Q: The protein component of ribonuclease P from Hyphomicrobiales is crowded with arginine and lysine. How does a minibinder grip so much positive charge, when burying a charged group means stripping away its water?

The target sequence is: MKKQKQILRLRKRAEFLSVRNGEKRRGPLFLLEVRKRSEEESEAAKIGEKPRAGFTVTKKNGNAVIRNRIRRRLREAVRCHVGRDMAASTDYVIVAREQALTAPFSQLTAELSKRLKATDGRRDEKKRRTERPESGPVNGK

The 78-residue starting binder is: DELENLSEEELEEAREEIVEDFIEAVRMGSLEMLEDVADAVNYYGGLIEPAAVYRRAFRRLSPRERRTARRLIREMEQ

Computed backbone of the complex, before any changes:
């Protein structure tokens, strides 16, 4: 299978807010927020099935130089390494922790890939769509 | 546990950090860094206004840096 390198960037406030209300996958180097788009949302934005990603660093991650370095590492990881693990029609926000600065890059990409590939027997994401209540209650808090 | 429960003090700290990041982006002349600032503001959507960030940053920039900032913002918004 050929690598998919066309990961679009989240750009709008509403897009970030929507993902913030989605699934959270916590790792030692980052928090990953995940939200599957509806077909209507994809059509309105004219983006097809392409995944989108946004990147941010929380207020606890050092000074501006350090925060910029962390963001660069995340962009490189997504653009060049783990974008192929992102699901179609899905929006992501990667919220870095301070450990993302100093961890080996291979560890950063491995941890991201693991969280992006969360297909190991858990299909709860489809059950959480409000318009498809197949198995009863949503898995909330 | 993040944004809905931020105290006013925590929100002000985040706003100030974003202002610092804006200033650094301008001083480096980096469009890419400024796009990161926009992402940060958007992540705090509704809690941090972009205009407040820009206004605070502009007060700390020299006249030359302000010209750079306006150019970069224009480029980012194209």
């Amino acid at each position: 299978m050929k690598k998919q390198k066309q990961i679009l960037r989240l750009r709008k406030r509403a897009e970030f807010l929507s993902v913030r209300n989605g699934e959270k996958r916590r790792g030692p180097l980052f928090l990953l927020e995940v939200r599957k788009r509806s077909e209507e949302e994809s059509e309105a934005a004219k983006i097809g099935e392409k995944p989108r990603a946004g990147f941010t660093v929380t207020k606890k991650n050092g000074n501006a130089v350090i925060r910029n370095r962390i963001r660069r590492r995340l962009r490189e990881a997504v653009r060049c390494h783990v974008g192929r693990d992102m699901a179609a029609s899905t929006d992501y926000v990667i919220v870095a922790r301070e450990q993302a600065l100093t961890a080996p890059f291979s560890q950063l990409t491995a941890e991201l890939s693991k969280r992006l590939k969360a297909t190991d027997g858990r299909r709860d994401e489809k059950k959480r769509r409000t318009e498809r209540p197949e198995s009863g209650p949503v898995n909330g808090k | 546990d993040e944004l809905e429960n931020l105290s006013e003090e925590e929100l002000e700290e985040a706003r100030e950090e974003i202002v610092e990041d804006f200033i650094e982006a301008v001083r480096m002349g980096s469009l890419e860094m400024l796009e990161d600032v926009a992402d940060a503001v958007n992540y705090y959507g509704g809690l941090i206004e972009p205009a407040a960030v820009y206004r605070r940053a502009f007060r700390r920039l020299s006249p030359r840096e302000r010209r750079t900032a306006r150019r970069l913002i224009r480029e980012m918004e194209q």

A: Each buried charge needs a partner, and comparing variants suggests which pairings matter. The structures and binding effects here are a prediction model's presumably sensible guesses, and none is measured. Each variant is compared with the template, the best binder so far.

Q: What does Asn42Gln do in the binder's second helix?

A: It is expected to hurt. Asn42 hydrogen-bonds to the backbone of target Arg11 and rests against Arg13 and Phe16. Glutamine may carry the same amide too far out, though the variant cannot be placed reliably.

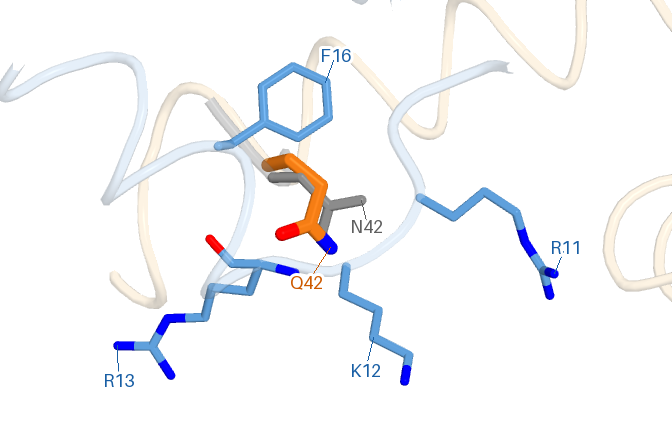
Asn42Gln beside target Arg11, Lys12, Arg13 and Phe16, with the old side chain gray, the new one orange and target residues blue. Here and below, any dashes link polar atoms that lie close in one sampled model; a bond that most other predictions lack is treated as absent in the text.

Q: And Asp36Asn + Asp39Glu?

A: The pair is predicted to bind worse. Both aspartates form salt bridges with target Arg9, and Asp36 also with target Arg75. Lost charge or added length could be responsible, but the new pose is uncertain.

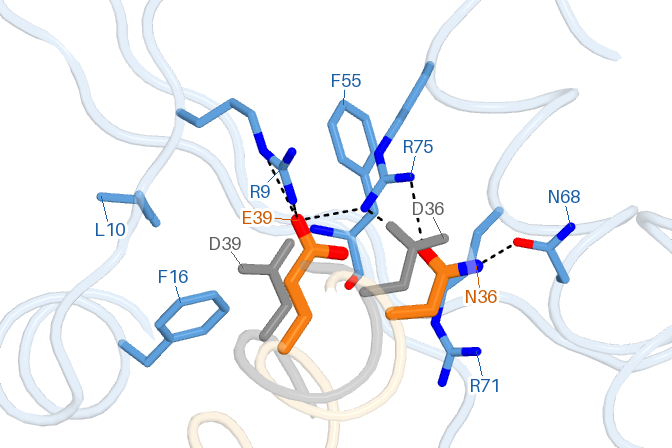
Asp36Asn + Asp39Glu near target Arg9, Phe16, Arg71 and Arg75.

Q: What about Asn42Asp?

A: It comes out far behind in the prediction, without a dependable pose. Aspartate matches asparagine in size, but its side chain cannot donate a hydrogen bond. Taken with glutamine, this suggests that the backbone of target Arg11 needs a donor at just this distance.

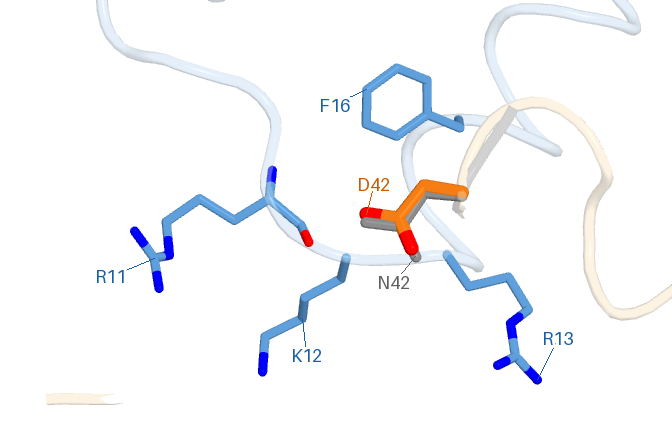
Asn42Asp laid onto the template's pose, near target Arg11, Lys12, Arg13 and Phe16.

Q: How does Met33Asp fare, on the same helix?

A: It is predicted to bind far better and becomes the template. Methionine lies against target Asn68, whereas aspartate forms salt bridges with target Arg72 and Arg75, probably satisfying charges that a greasy chain cannot. Elsewhere, binder Asp21 gains a backbone hydrogen bond with target Asn68, while binder Asp1 loses its bridge to target Arg26.

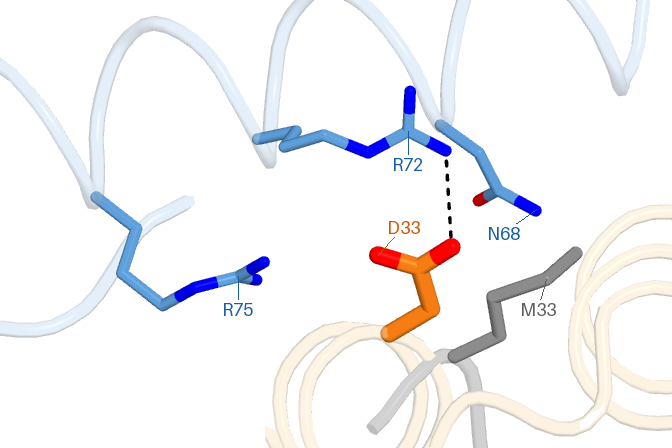
Met33Asp with target Asn68, Arg72 and Arg75.

Q: And Ala40Ser, further along?

A: It is expected to help, and it is carried forward. Alanine only grazes target Arg71, while serine hydrogen-bonds to both that arginine and target Thr56. The hydroxyl seems to satisfy polar neighbors while adding little bulk.

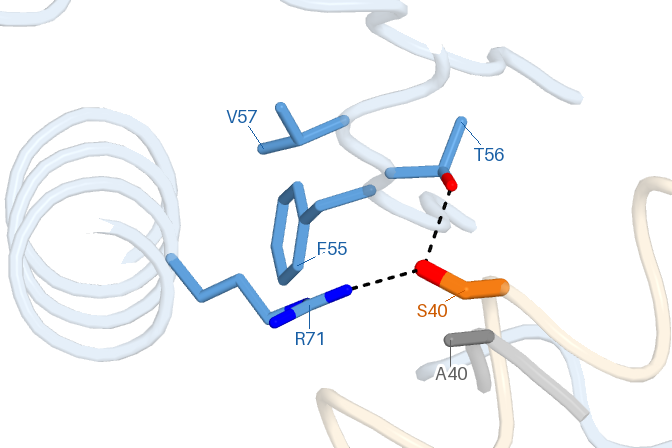
Ala40Ser with target Phe55, Thr56, Val57 and Arg71.

Q: What happens with Ser40Leu?

A: It is computed to be strongly unfavorable. Leucine gives up serine's hydrogen bonds and merely brushes target Thr56, Val57 and Arg71. Binder Asp21 also stops resting against that arginine, so the bulk may disturb nearby contacts.

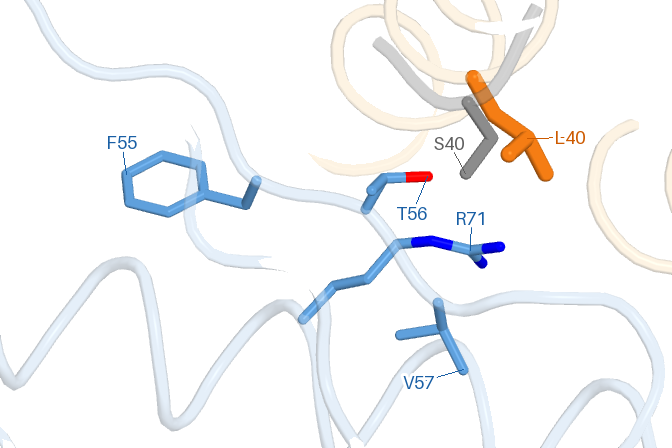
Ser40Leu with target Phe55, Thr56, Val57 and Arg71.

Q: In the first helix, what does Glu24Arg do?

A: The prediction is about level, so the template stays. Either side chain lies against target Ala64 and Val65, suggesting that its carbon stem matters more than its charge. Elsewhere, binder Glu17 gains a salt bridge with target Arg67, and binder Glu32 loses its bridge with target Arg75.

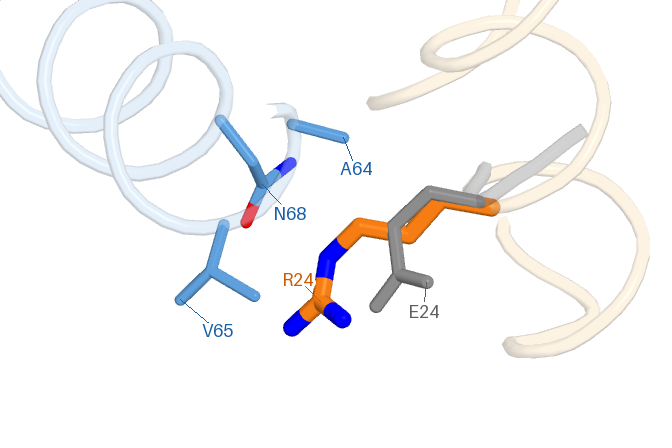
Glu24Arg with target Ala64, Val65 and Asn68.

Q: And Glu20Trp, a turn away?

A: Predicted binding is essentially unchanged, and the template keeps glutamate. Its salt bridge with target Arg67 gives way to glancing contact with Ala64 and Arg67. The bridge appears dispensable, perhaps because binder Asp21 also pairs with that arginine.

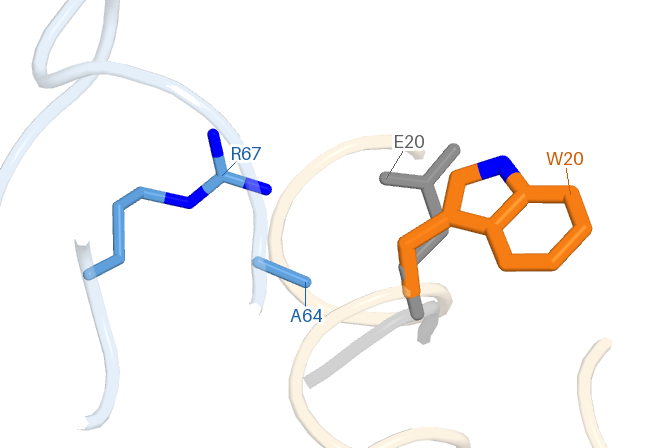
Glu20Trp with target Ala64 and Arg67.

Q: Back in the second helix, what about Asp39Ile?

A: This variant is less likely to bind, by the model. In the template, aspartate pairs with target Arg9, touches Phe16 and hydrogen-bonds to the Phe55 backbone. Isoleucine leans on target Arg11 and Phe16, and the pose shifts. Nonpolar contact apparently cannot replace those polar links.

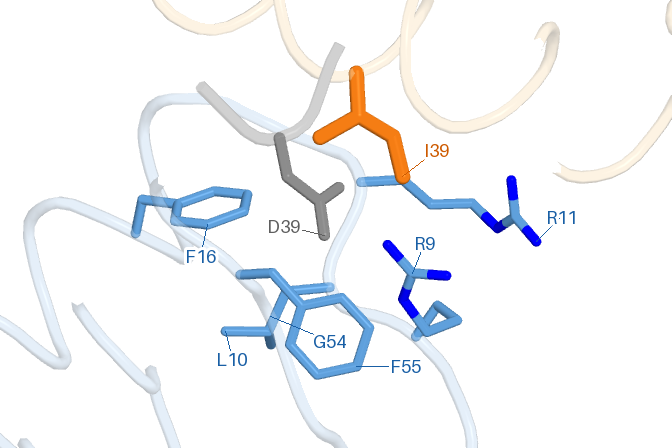
Asp39Ile near target Arg9, Arg11, Phe16 and Phe55.

Q: How does Leu3Tyr + Asp21Glu compare?

A: It comes out behind in the prediction. Leu3, in the binder's opening loop, touches target Arg20, while tyrosine finds no lasting partner. In the first helix, Glu21 keeps aspartate's salt bridges with target Arg67 and Arg71, but the binder shifts. Either mutation could account for the loss.

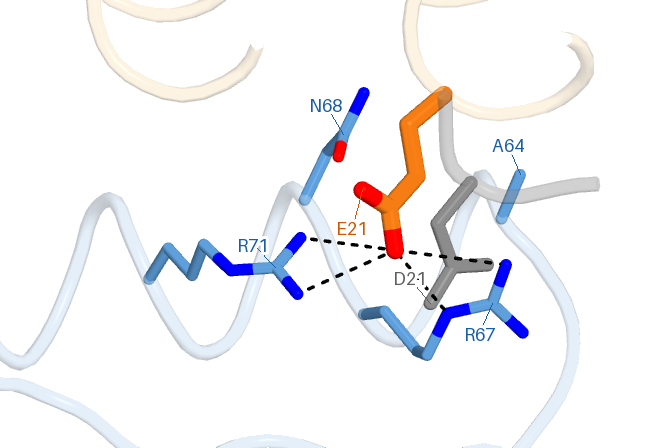
Asp21Glu with target Ala64, Arg67, Asn68 and Arg71.

Q: What about Tyr43Ile, in the second helix?

A: It is predicted to bind far worse. Tyrosine nestles among target Phe16, Arg20, Glu33, Thr56, Val93 and Val95, with a hydrogen bond to Glu33 and a backbone hydrogen bond with Arg20. Of these partners, isoleucine keeps only Phe16. It probably lacks the reach to fill this pocket, and it has no hydroxyl.

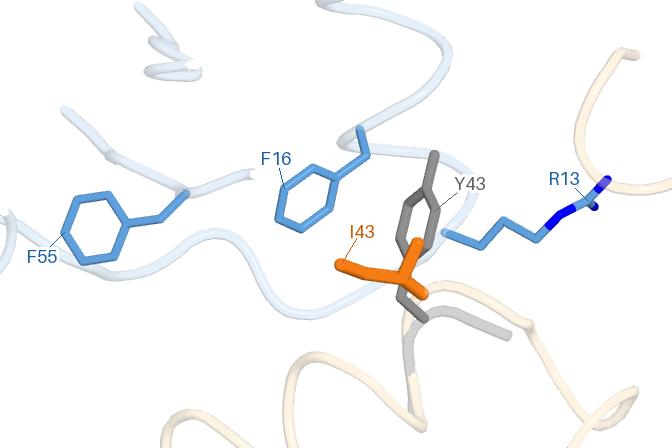
Tyr43Ile near target Arg13, Phe16 and Phe55, with the old binder laid onto the new pose.

Q: And Glu32Asp + Asp33Asn, earlier in that helix?

A: Together they are expected to hurt. The shorter Asp32 keeps the salt bridge with target Arg75 but loses Arg79. Neutral Asn33 still touches target Arg72 but forfeits the bridges to Arg72 and Arg75. Both reach and charge plausibly matter, though their shares cannot be separated.

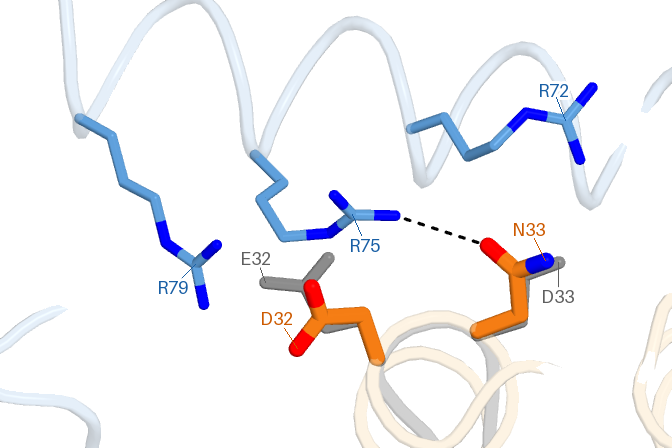
Glu32Asp + Asp33Asn with target Arg72, Arg75 and Arg79.

Q: What does Asp21Tyr + Gly46Ser do?

A: It is computed to be highly unfavorable, and its placement is unreliable. Tyrosine removes the charge that pairs with target Arg67 and Arg71, whereas Gly46, in a binder loop, hardly reaches target Arg13. That makes Asp21Tyr the likelier cause, without clearing the serine.

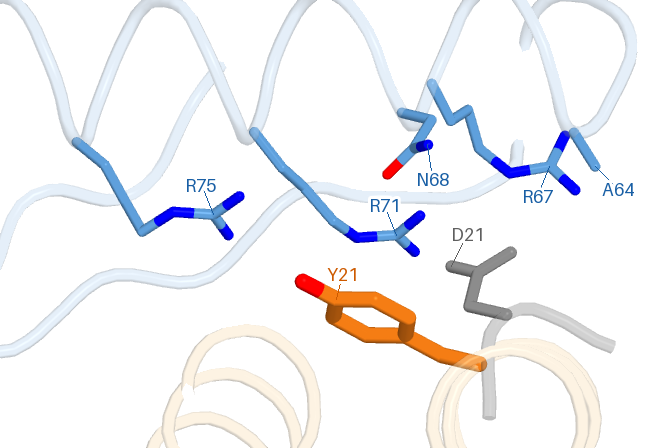
Asp21Tyr near target Ala64, Arg67, Asn68 and Arg71.

Q: How about Glu24Leu + Pro50Tyr?

A: It comes out ahead in the prediction, and both mutations join the template. Leucine keeps the contacts with target Ala64 and Val65 and adds Asn68, which also gains a hydrogen bond with binder Asp33. A nonpolar chain may suit this patch. Neither residue at binder position 50, in the third helix, steadily touches the target, so contacts do not explain any effect there. Neither mutation can take sole credit.

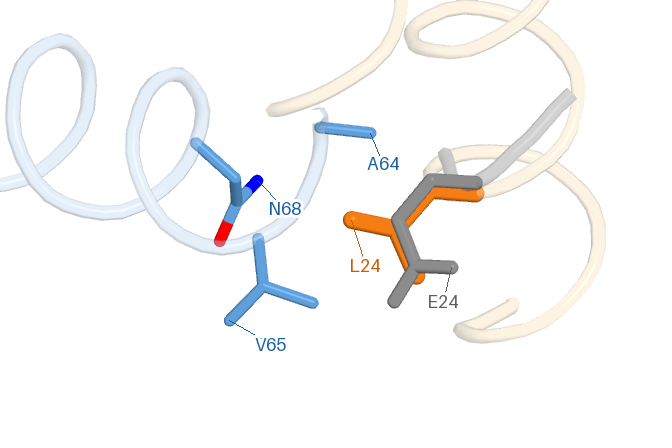
Glu24Leu with target Ala64, Val65 and Asn68.

Q: And Asp21Tyr + Asn42Asp?

A: By the model, it is much less likely to bind, and no trustworthy pose emerges. It removes both the acid serving target Arg67 and Arg71 and the amide serving the backbone of target Arg11. Asn42Asp is already very costly alone, so tyrosine's share remains unclear.

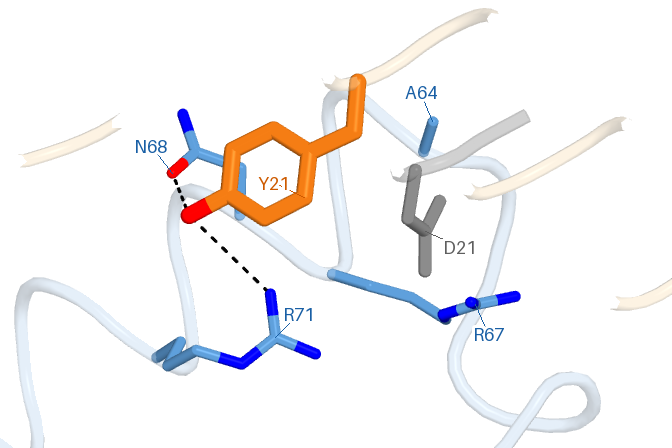
Asp21Tyr with target Ala64, Arg67, Asn68 and Arg71.

Q: What about Asp1Leu + Ser40Phe?

A: It is expected to hurt greatly. At the binder's tip, leucine turns a faint contact with target Arg20 into a backbone hydrogen bond. Phenylalanine presses against target Arg71 but loses serine's hydrogen bonds to it and Thr56. The resemblance to Ser40Leu points toward position 40, though this pair does not isolate it.

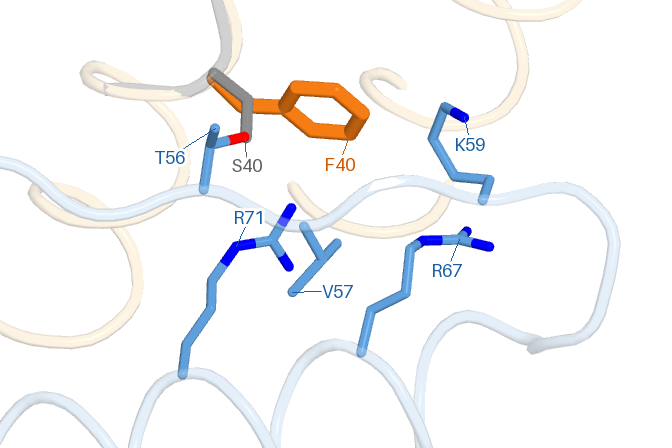
Ser40Phe near target Thr56, Val57, Arg67 and Arg71.

Q: Which design is best overall?

A: The one carrying Glu24Leu + Met33Asp + Ala40Ser + Pro50Tyr. It is predicted to bind far better than the start, with a confidently modelled interface.

Its sequence is: DELENLSEEELEEAREEIVEDFILAVRMGSLEDLEDVADSVNYYGGLIEYAAVYRRAFRRLSPRERRTARRLIREMEQ

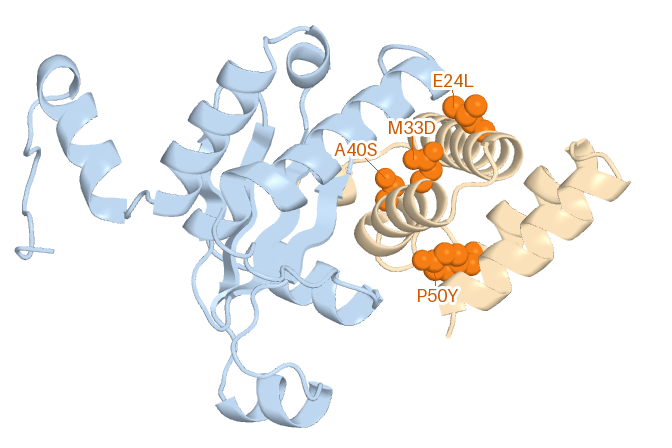
The final complex, with the target pale blue, the binder pale orange and side chains that differ from the start as orange spheres.

Q: So what does this target want from a binder?

A: The predictions favor two helices with acids placed to meet particular arginines. Binder Asp21 meets target Arg67 and Arg71, binder Glu32 and Asp33 cover target Arg72, Arg75 and Arg79, and binder Asp36 and Asp39 share target Arg9. They also favor, on the binder, a small hydroxyl at 40, a short amide at 42 and a pocket-filling tyrosine at 43. Leucine at 24 may help, while position 20 appears tolerant.

They disfavor bulky nonpolar residues at 40, a longer or acidic side chain at 42, and a smaller aliphatic one at 43. Variants that neutralize or resize the central acids also fall behind, although most carry paired mutations. Even on so positive a target, added negative charge is expected to help only where it finds a partner and spares existing hydrogen bonds.